# Fitting an antibody Fv to a plasmid stabilization protein

The surface this antibody covers, on a plasmid stabilization protein from Micrococcales, centres on a loop that mixes acidic side chains with leucines. Neighbouring strands and a helical stretch add hydrophobic patches and scattered charges.

Target sequence: MPRPLRTTEYTILLANRAAEQGWRDVVATQRNAVAAAWDRLTTDPLTEDLACHALRGELGVVTHSGRQWVRRQFELKRGARIWSTVDEETRTVHVLAVHTHHLNATK

Starting Fv: VH: EVQLVQSGAEVKKPGESLKISCKGSGYNFTNYSIGWVRQMPGKGLEWMGIIDEKFELIRYSPSFQGQVTISADKSITTAYLQWSSLKASDTAMYYCARTMKTRRSSTLALWGQGTLVTVSS VL: DIVMTQTPLSSPVTLGQPASISCRSSQSLVNSQGVNRLSWLQQRPGQPPRLLIYEASNRASGVPDRFSGSGAGTDFTLKISRVEAEDVGVYYCMQTLSETITFGGGTKVEIK

A model of the two together, with the target as the first chain:
């Protein structure tokens, strides 16, 4: 049973089956890095740093649930990346993709 | 008091190794990244790379990739810049800088006092 | 790499008079949240750099209000409304939009 969330914490939602599979894959190979990413995304998903930031350019905007959102990236080891959007109103981090290797478009 | 304190000036010969340090104090070390910046005598600033110890991410400037090693030891809140074989052209002032982060941006905000490295025959 | 170009290279200024420094980037510094990822640094003689301005126009803590930043996209300006003796030094713009941080070449402010 997951622990109760603190009032300041965000819920993480894996938004599609590809994101669910990618999440399982990185947990299998980088458990500690994913745990650190989870802690960060649930407590402070919007602060900008090397690991966690808004994407730039064309990648920085994504449409889902009928709205445009800022796409954010969380960088894991070995080129793996979590792509997400943050809904402050519902306190939800929507994980849209988990890439298990480097993507040329993120450079 | 929040500060970065760098190791002292170094005088070295070409071919020698060197590891200089940047100790952070007064803040939670793993919550911020540490960047390294070179300033050659009479010249401007050059970003060398940055480390995030919590997430074990290191990024180098293309100009410095393979030329230096950036590392950190969170148990003593210290970041390092390291050469395996110094060249005379490595003579410069080296700064460490900690990020400042907001919901909107990140930038190099808190700077160490600098470490002068002199490499000469 | 994003190229940052500063002008002028040197700005001799009479005490109490304004100074203005320009920085241009080779591409827009606006991120997907609409924020200009541009900072200004001051380096007094013999001292480390000091953050003056972040996000193009926000003064860092402890920076006097005679320093102001403006601009957007690719064109940015740092102004010192009334130059004081302690303002002598080199000023750099810095972009943190890309994974590779880059600096302008610097502008030396000196008293004439």
């Amino acid at each position: 049973m997951p622990r109760p969330l603190r009032t300041t914490e965000y819920t993480i939602l894996l938004a599609n089956r590809a994101a669910e599979q990618g999440w399982r894959d990185v947990v299998a190979t980088q458990r500690n890095a994913v745990a650190a990413a989870w802690d960060r995304l649930t407590t402070d998903p919007l602060t900008e740093d090397l690991a966690c930031h808004a994407l730039r350019g064309e990648l920085g905007v994504v449409t889902h649930s009928g709205r445009q959102w800022v796409r954010r990236q969380f960088e894991l080891k070995r080129g793996a990346r979590i792509w997400s959007t943050v809904d402050e109103e519902t306190r939800t981090v929507h994980v849209l993709a988990v890439h298990t290797h480097h993507l040329n478009a993120t450079k | 008091e929040v500060q970065l304190v760098q190791s002292g000036a170094e005088v070295k010969k070409p071919g020698e190794s060197l590891k200089i340090s940047c100790k952070g104090s007064g803040y939670n070390f793993t919550n911020y990244s540490i960047g390294w910046v070179r300033q050659m005598p009479g010249k401007g600033l050059e970003w060398m790379g940055i480390i995030d110890e919590k997430f074990e991410l290191i990024r180098y400037s293309p100009s410095f990739q393979g030329q230096v090693t950036i590392s950190a030891d969170k148990s003593i809140t210290t970041a390092y810049l390291q050469w395996s074989s110094l060249k005379a052209s490595d003579t410069a002032m080296y700064y460490c800088a900690r990020t400042m982060k907001t919901r909107r941006s990140s930038t190099l905000a808190l700077w160490g006092q600098g470490t002068l490295v002199t490499v000469s025959s | 790499d994003i190229v940052m170009t500063q002008t002028p290279l040197s700005s001799p200024v009479t005490l109490g008079q304004p100074a203005s420094i320009s920085c241009r980037s080779s591409q827009s510094l606006v991120n997907s949240q609409g924020v200009n990822r541009l900072s200004w640094l001051q380096q007094r003689p013999g001292q480390p750099p000091r953050l003056l301005i972040y996000e193009a126009s926000n003064r860092a803590s402890g920076v006097p209000d005679r320093f102001s930043g403006s601009g957007a996209g690719t064109d940015f300006t740092l102004k010192i409304s009334r130059v004081e003796a302690e303002d002598v030094g080199v000023y750099y713009c810095m972009q943190t939009l890309s994974e590779t941080i880059t600096f302008g070449g610097g502008t030396k402010v000196e008293i004439k």

All structures and binding outcomes here come from computation, with nothing measured. Numbering runs sequentially along each chain rather than following an antibody scheme.

In the starting model, heavy-chain CDR-H2 gathers around target L50, CDR-H3 offers basic side chains to target D49 and E88, and the light chain reaches target E48 and R56. Each step modifies the reference, meaning the best design so far, and is judged against it.

## Light-chain S32I

Owing to light-chain S32I, the complex is predicted to weaken. This CDR-L1 serine hydrogen-bonds to the backbone of target L55, which an isoleucine side chain cannot do. That may be the cost, although the variant cannot be placed reliably. The starting design remains the reference.

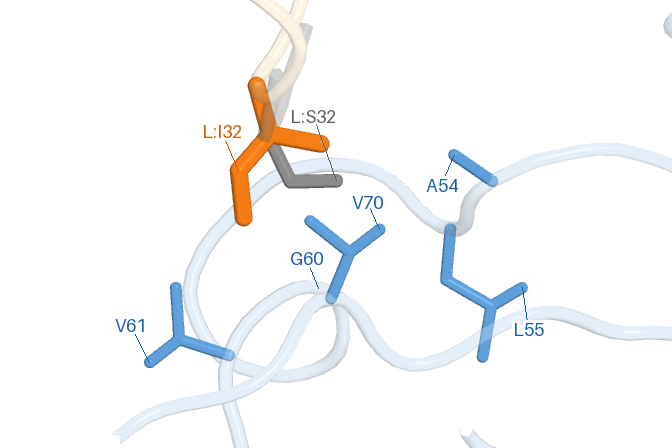
Light-chain S32I, with the old side chain gray, the new one orange, and target residues including A54, L55 and V70 blue. These views use one predicted model apiece and draw its polar contacts as dashes; the description keeps to bonds found in a majority of the models.

## Heavy-chain K101Y + light-chain Q33N

Heavy-chain K101Y + light-chain Q33N is predicted to reduce affinity relative to the reference, and is dropped. The CDR-H3 lysine forms a salt bridge with target D49, while the CDR-L1 glutamine rests against target A54 and V70. Losing the charge is a plausible cause, but the new pose is uncertain and both residues change together.

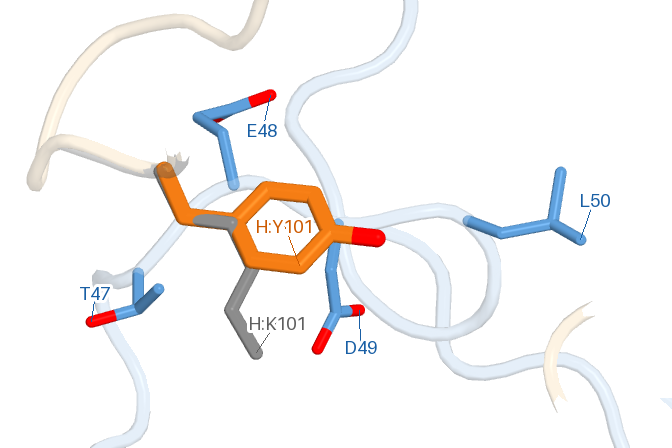
Heavy-chain K101Y beside target T47, E48, D49 and L50.

## Heavy-chain S33E

The complex bearing heavy-chain S33E is likely far tighter, and this design becomes the reference. The CDR-H1 serine only grazes target L50, whereas glutamate lies against it and hydrogen-bonds to its backbone. The longer reach apparently outweighs both the nearby negative charge of target D49 and the loss of packing between heavy-chain D52 and target L50.

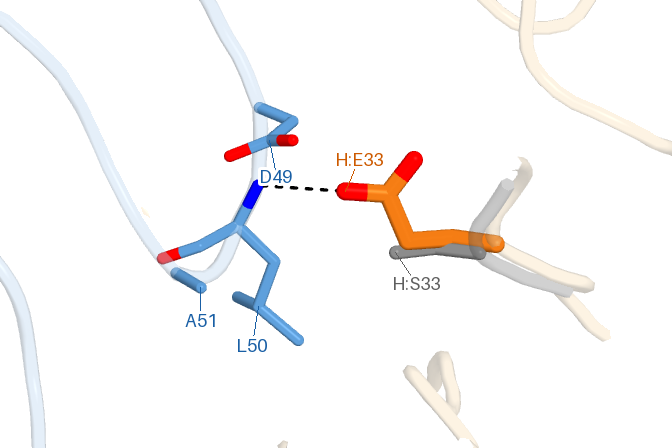
Heavy-chain S33E beside target D49, L50 and A51.

## Heavy-chain R59H + S105K

After heavy-chain R59H + S105K, predicted affinity is much lower, so neither is kept. The CDR-H2 arginine contacts target L50 and pairs with target E75; the CDR-H3 serine just brushes target E48. A shorter, mostly neutral histidine probably forfeits the salt bridge, though without a dependable pose the lysine cannot be cleared.

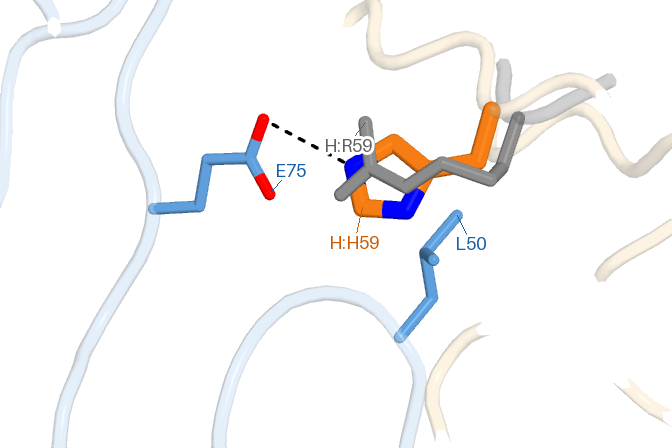
Heavy-chain R59H with target L50 and E75.

## Heavy-chain T102S + S106D

Under heavy-chain T102S + S106D, modelled binding is far worse, and the reference stands. The threonine makes a backbone-to-backbone hydrogen bond with target E48, which the serine at 106 lightly touches. No trustworthy pose emerges, but an aspartate so near that glutamate could be repelled.

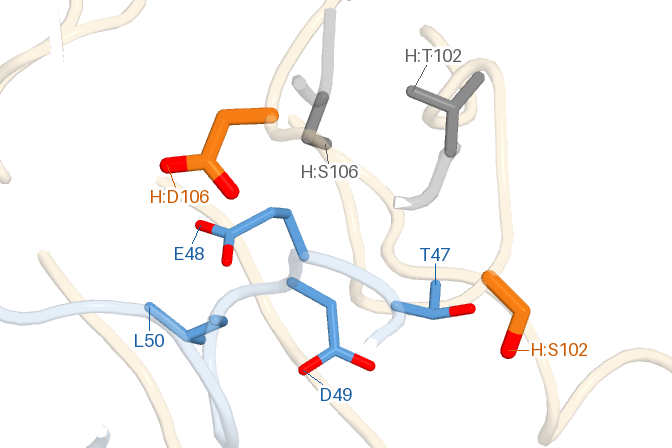
Heavy-chain T102S + S106D, laid onto the reference pose, with target T47 to L50.

## Heavy-chain K101E + R103Q

The heavy-chain K101E + R103Q variant's engagement likely fades sharply, and it is set aside. In the reference, the lysine pairs with target D49, and the arginine lies along target L46 and pairs with target E88. Reversing one charge and removing the other presumably spoils the match to this acidic surface; the resulting geometry is unresolved.

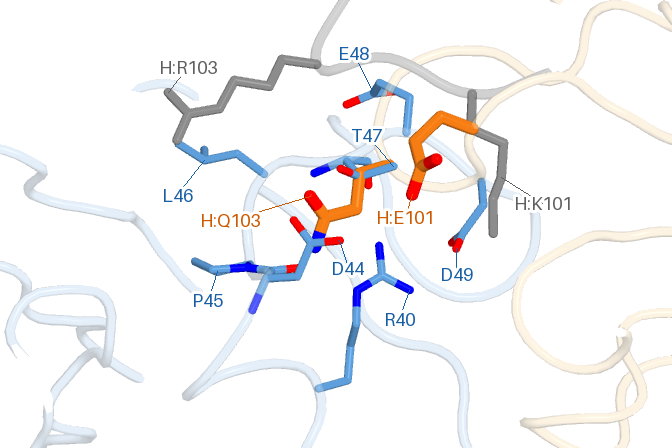
Heavy-chain K101E + R103Q, overlaid on the reference pose, near target R40, L46 and D49.

## Light-chain Q33N + L97Y

With light-chain Q33N + L97Y, the complex is predicted to strengthen, and both substitutions enter the reference. Asparagine keeps a marginal contact with target E48 and gives up one with target A54. In CDR-L3, tyrosine sits against target R56, as leucine does. An aromatic ring may suit the flat guanidinium group better, but the contacts change too little to explain the gain or assign it.

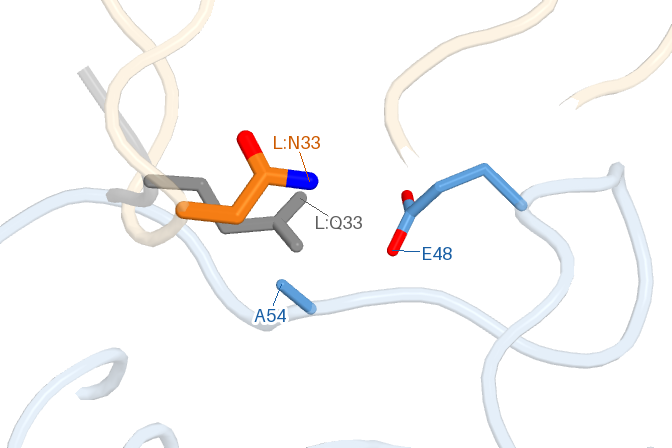
Light-chain Q33N with target E48 and A54.

## Heavy-chain T102S + light-chain S32D

Heavy-chain T102S + light-chain S32D is expected to reduce affinity, and is not carried forward. Heavy-chain S102 preserves the backbone bond to target E48. Light-chain D32, however, loses serine's bond to the target L55 backbone and its packing against target G60, only skimming that region. Elsewhere, light-chain R37 gains packing with target E48, while heavy-chain L57 leaves target L50. The aspartate seems the likelier culprit, consistent with light-chain S32I.

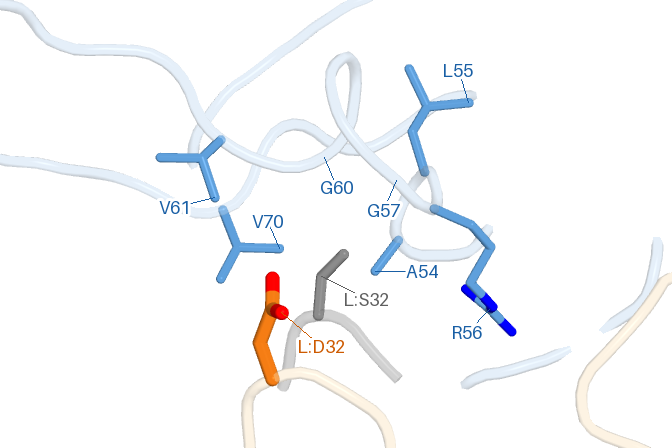
Light-chain S32D among target L55, G60, V61 and V70.

## Light-chain R37K + E99Y

The complex with light-chain R37K + E99Y is likely looser than with the reference, which stays. Lysine retains arginine's salt bridge to target E48. Tyrosine removes a negative charge near target E75, contacts target D49 and L50, and hydrogen-bonds to their backbones. These changes look favourable and do not account for the loss.

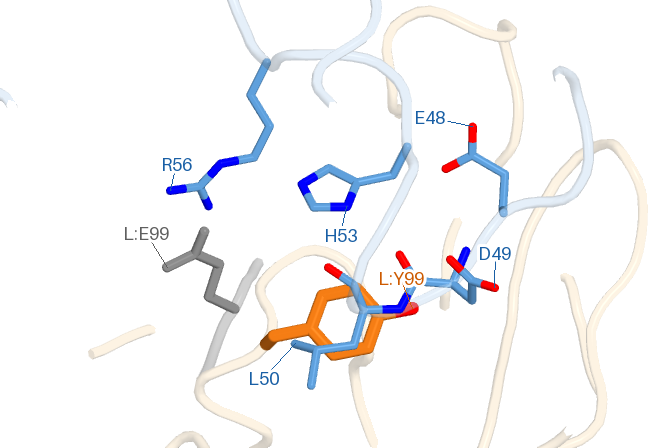
Light-chain E99Y near target D49, L50, H53 and R56.

## Heavy-chain E33D + light-chain E99Y

After heavy-chain E33D + light-chain E99Y, computed affinity is much lower, and the pair is discarded. The tyrosine again replaces a glutamate near target E75, but now the binder has no well-defined placement. Aspartate, a methylene shorter than glutamate, may fail to reach the target L50 backbone despite carrying the same charge.

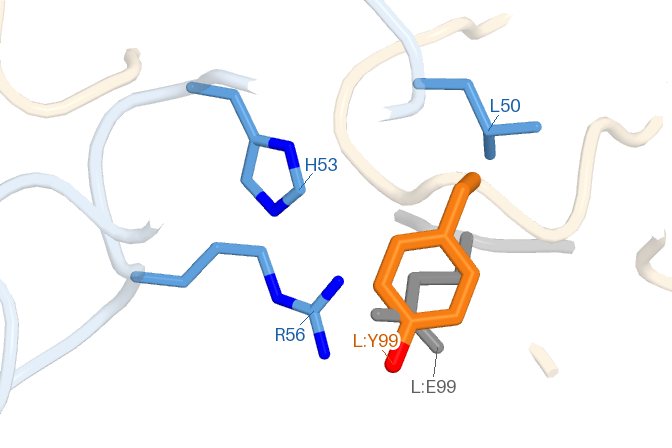
Light-chain E99Y, superposed on the reference pose, with target L50, H53 and R56.

## Heavy-chain K101P + light-chain S32A

Under heavy-chain K101P + light-chain S32A, predicted binding is far worse, leaving the reference unchanged. The pair removes the amine that meets target D49 and the hydroxyl at the position bonded to the target L55 backbone. Proline could also distort CDR-H3, though the model is too uncertain to show this.

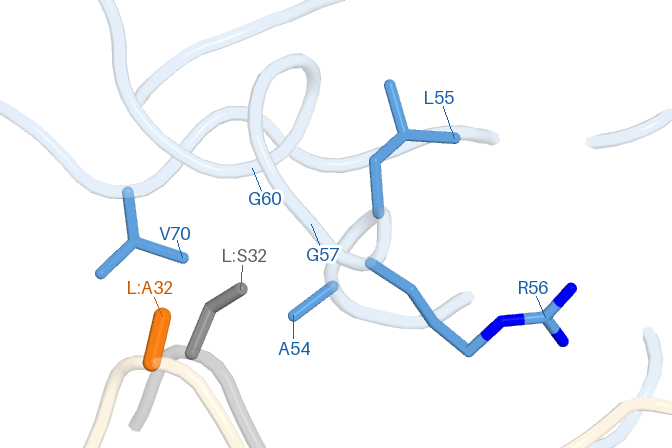
Light-chain S32A, laid onto the reference pose, near target L55, G60 and V70.

## Heavy-chain E33V + T102H

Engagement by the heavy-chain E33V + T102H variant likely falls steeply, so neither substitution survives. Valine's side chain cannot reproduce glutamate's hydrogen bond to the target L50 backbone, and histidine might crowd the backbone pairing with target E48. Both ideas are inferred from the reference, since the variant has no reliable pose.

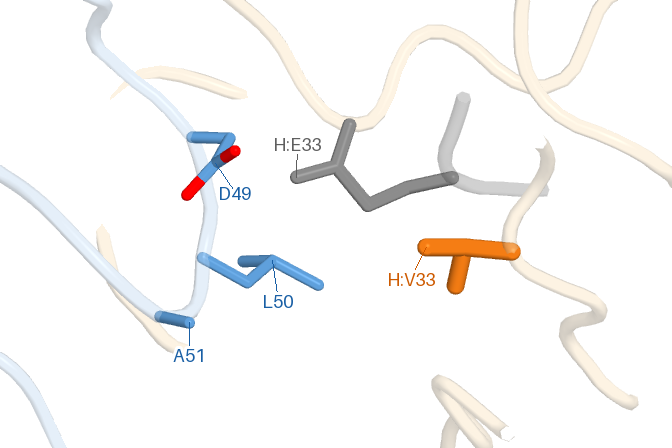
Heavy-chain E33V beside target D49, L50 and A51.

## Heavy-chain S106F + light-chain Y97L

Owing to heavy-chain S106F + light-chain Y97L, the modelled complex weakens greatly, and the reference holds. Phenylalanine turns a glancing contact with target E48 into packing across target E48 to L50, while leucine still meets target R56. Light-chain Q27 gains a hydrogen bond to target R56 and light-chain E99 a salt bridge to target R81, but heavy-chain K101 approaches the like-charged target R40. Covering acidic residues with a nonpolar ring, or losing the tyrosine, may cost more than the added contacts return.

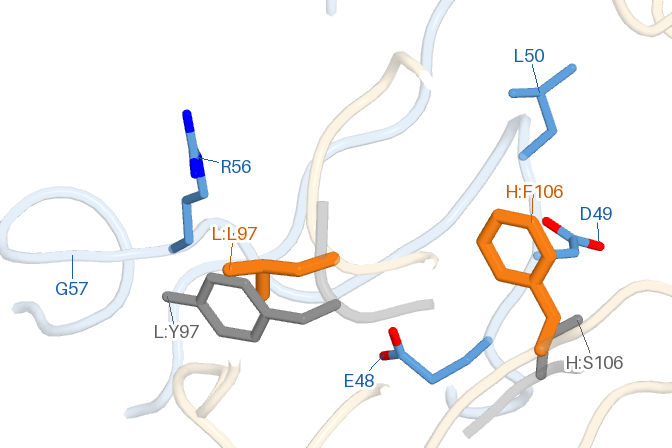
Heavy-chain S106F + light-chain Y97L with target E48, D49, L50 and R56.

## Light-chain S98E + E99I

Light-chain S98E + E99I is predicted to enhance affinity, and gives the new reference. Position 98 hardly touches target R56 with either side chain. Isoleucine removes the acid near target E75 and settles against target L50, an appealing explanation that the pair cannot isolate.

The heavy chain adjusts too: its E33, K54 and F55 gain packing with target D49, A36 and A33, respectively, and its D52 is no longer close to target D49. Heavy-chain F55 loses contact with target R40, and heavy-chain T102 its backbone bond to target E48.

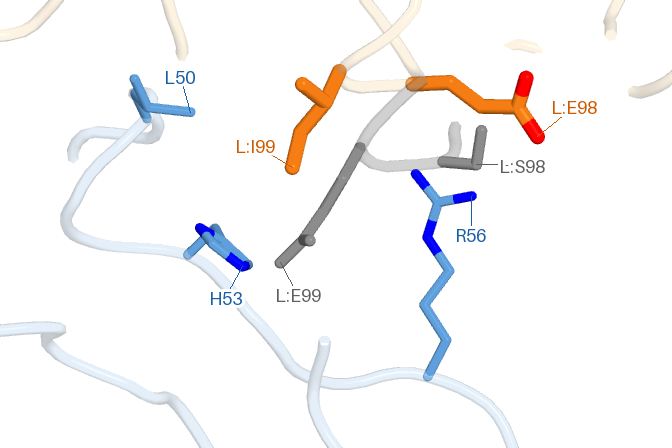
Light-chain S98E + E99I near target L50, H53 and R56.

## Heavy-chain S106F + light-chain Y97L on the updated reference

The complex bearing heavy-chain S106F + light-chain Y97L is again likely far looser, and the pair is rejected. Here the serine hydrogen-bonds to the target E48 backbone, and the tyrosine's backbone to target R56. Both bonds vanish, although phenylalanine contacts target E48 and D49 and leucine stays against target R56. Heavy-chain T102 and R103 also lose backbone bonds to target T47, and light-chain N33 its bond to target L46. Renewed contact of heavy-chain R103 with target L46 and E88 apparently cannot compensate.

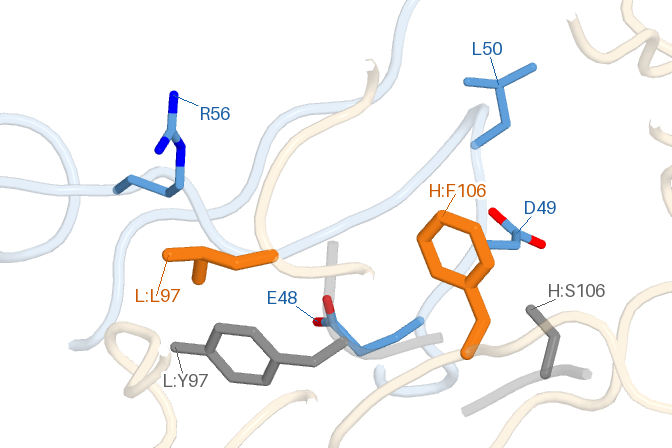
Heavy-chain S106F + light-chain Y97L beside target E48, D49, L50 and R56.

## Heavy-chain D52K + F55A

After heavy-chain D52K + F55A, expected affinity is much lower, and the reference is retained. The aspartate only skirts target L50 and A51, but the phenylalanine occupies a hydrophobic patch formed by target A33, A36, A51, F74 and L76. Alanine probably leaves that patch uncovered. With the pose undetermined, the lysine's share is unknown.

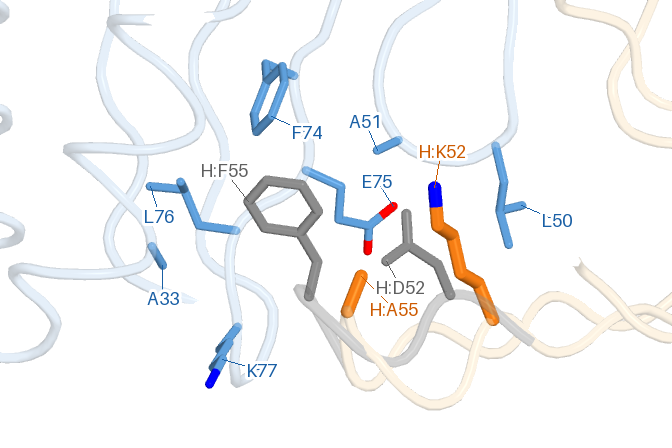
Heavy-chain D52K + F55A with target A33, L50, A51, F74 and L76.

## The resulting design and what the target wants

The best design carries heavy-chain S33E and light-chain Q33N + L97Y + S98E + E99I. Its interface is confidently modelled, and it is predicted to bind far better than the start.

Final Fv: VH: EVQLVQSGAEVKKPGESLKISCKGSGYNFTNYEIGWVRQMPGKGLEWMGIIDEKFELIRYSPSFQGQVTISADKSITTAYLQWSSLKASDTAMYYCARTMKTRRSSTLALWGQGTLVTVSS VL: DIVMTQTPLSSPVTLGQPASISCRSSQSLVNSNGVNRLSWLQQRPGQPPRLLIYEASNRASGVPDRFSGSGAGTDFTLKISRVEAEDVGVYYCMQTYEITITFGGGTKVEIK

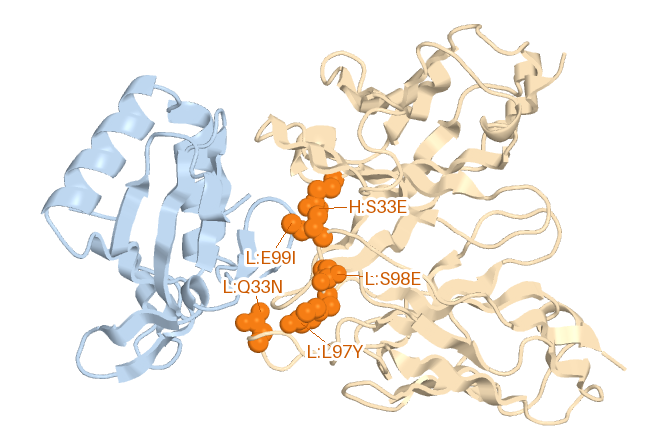
The whole final complex, with the target pale blue, the binder pale orange, and side chains that differ from the start as orange spheres.

The predictions favor surrounding target L50 while satisfying its backbone. Heavy-chain E33, the only gain isolated to one substitution, supplies the reach and a hydrogen-bond acceptor. Heavy-chain I50, L57 and R59 and light-chain I99 provide further packing. On the flanks, the preferred design has aromatics: heavy-chain F55 on the hydrophobic patch and light-chain Y97 against target R56.

The models also favor complementary charges, with heavy-chain K101 at target D49, light-chain R37 at target E48, and heavy-chain E56 at target K77. A CDR-H3 arginine meets target L46 and E88, a role that passes from heavy-chain R103 to R104 in the final model. Small, polar serines are preferred at light-chain 32 and heavy-chain 106.

Although the evidence comes mostly from paired substitutions, the predictions argue against shortening heavy-chain E33 or F55, stripping positive charge from CDR-H3, or placing acidic or bulky groups at those serines. Extra packing is a poor guide on its own, especially when it displaces hydrogen bonds to the target's backbone.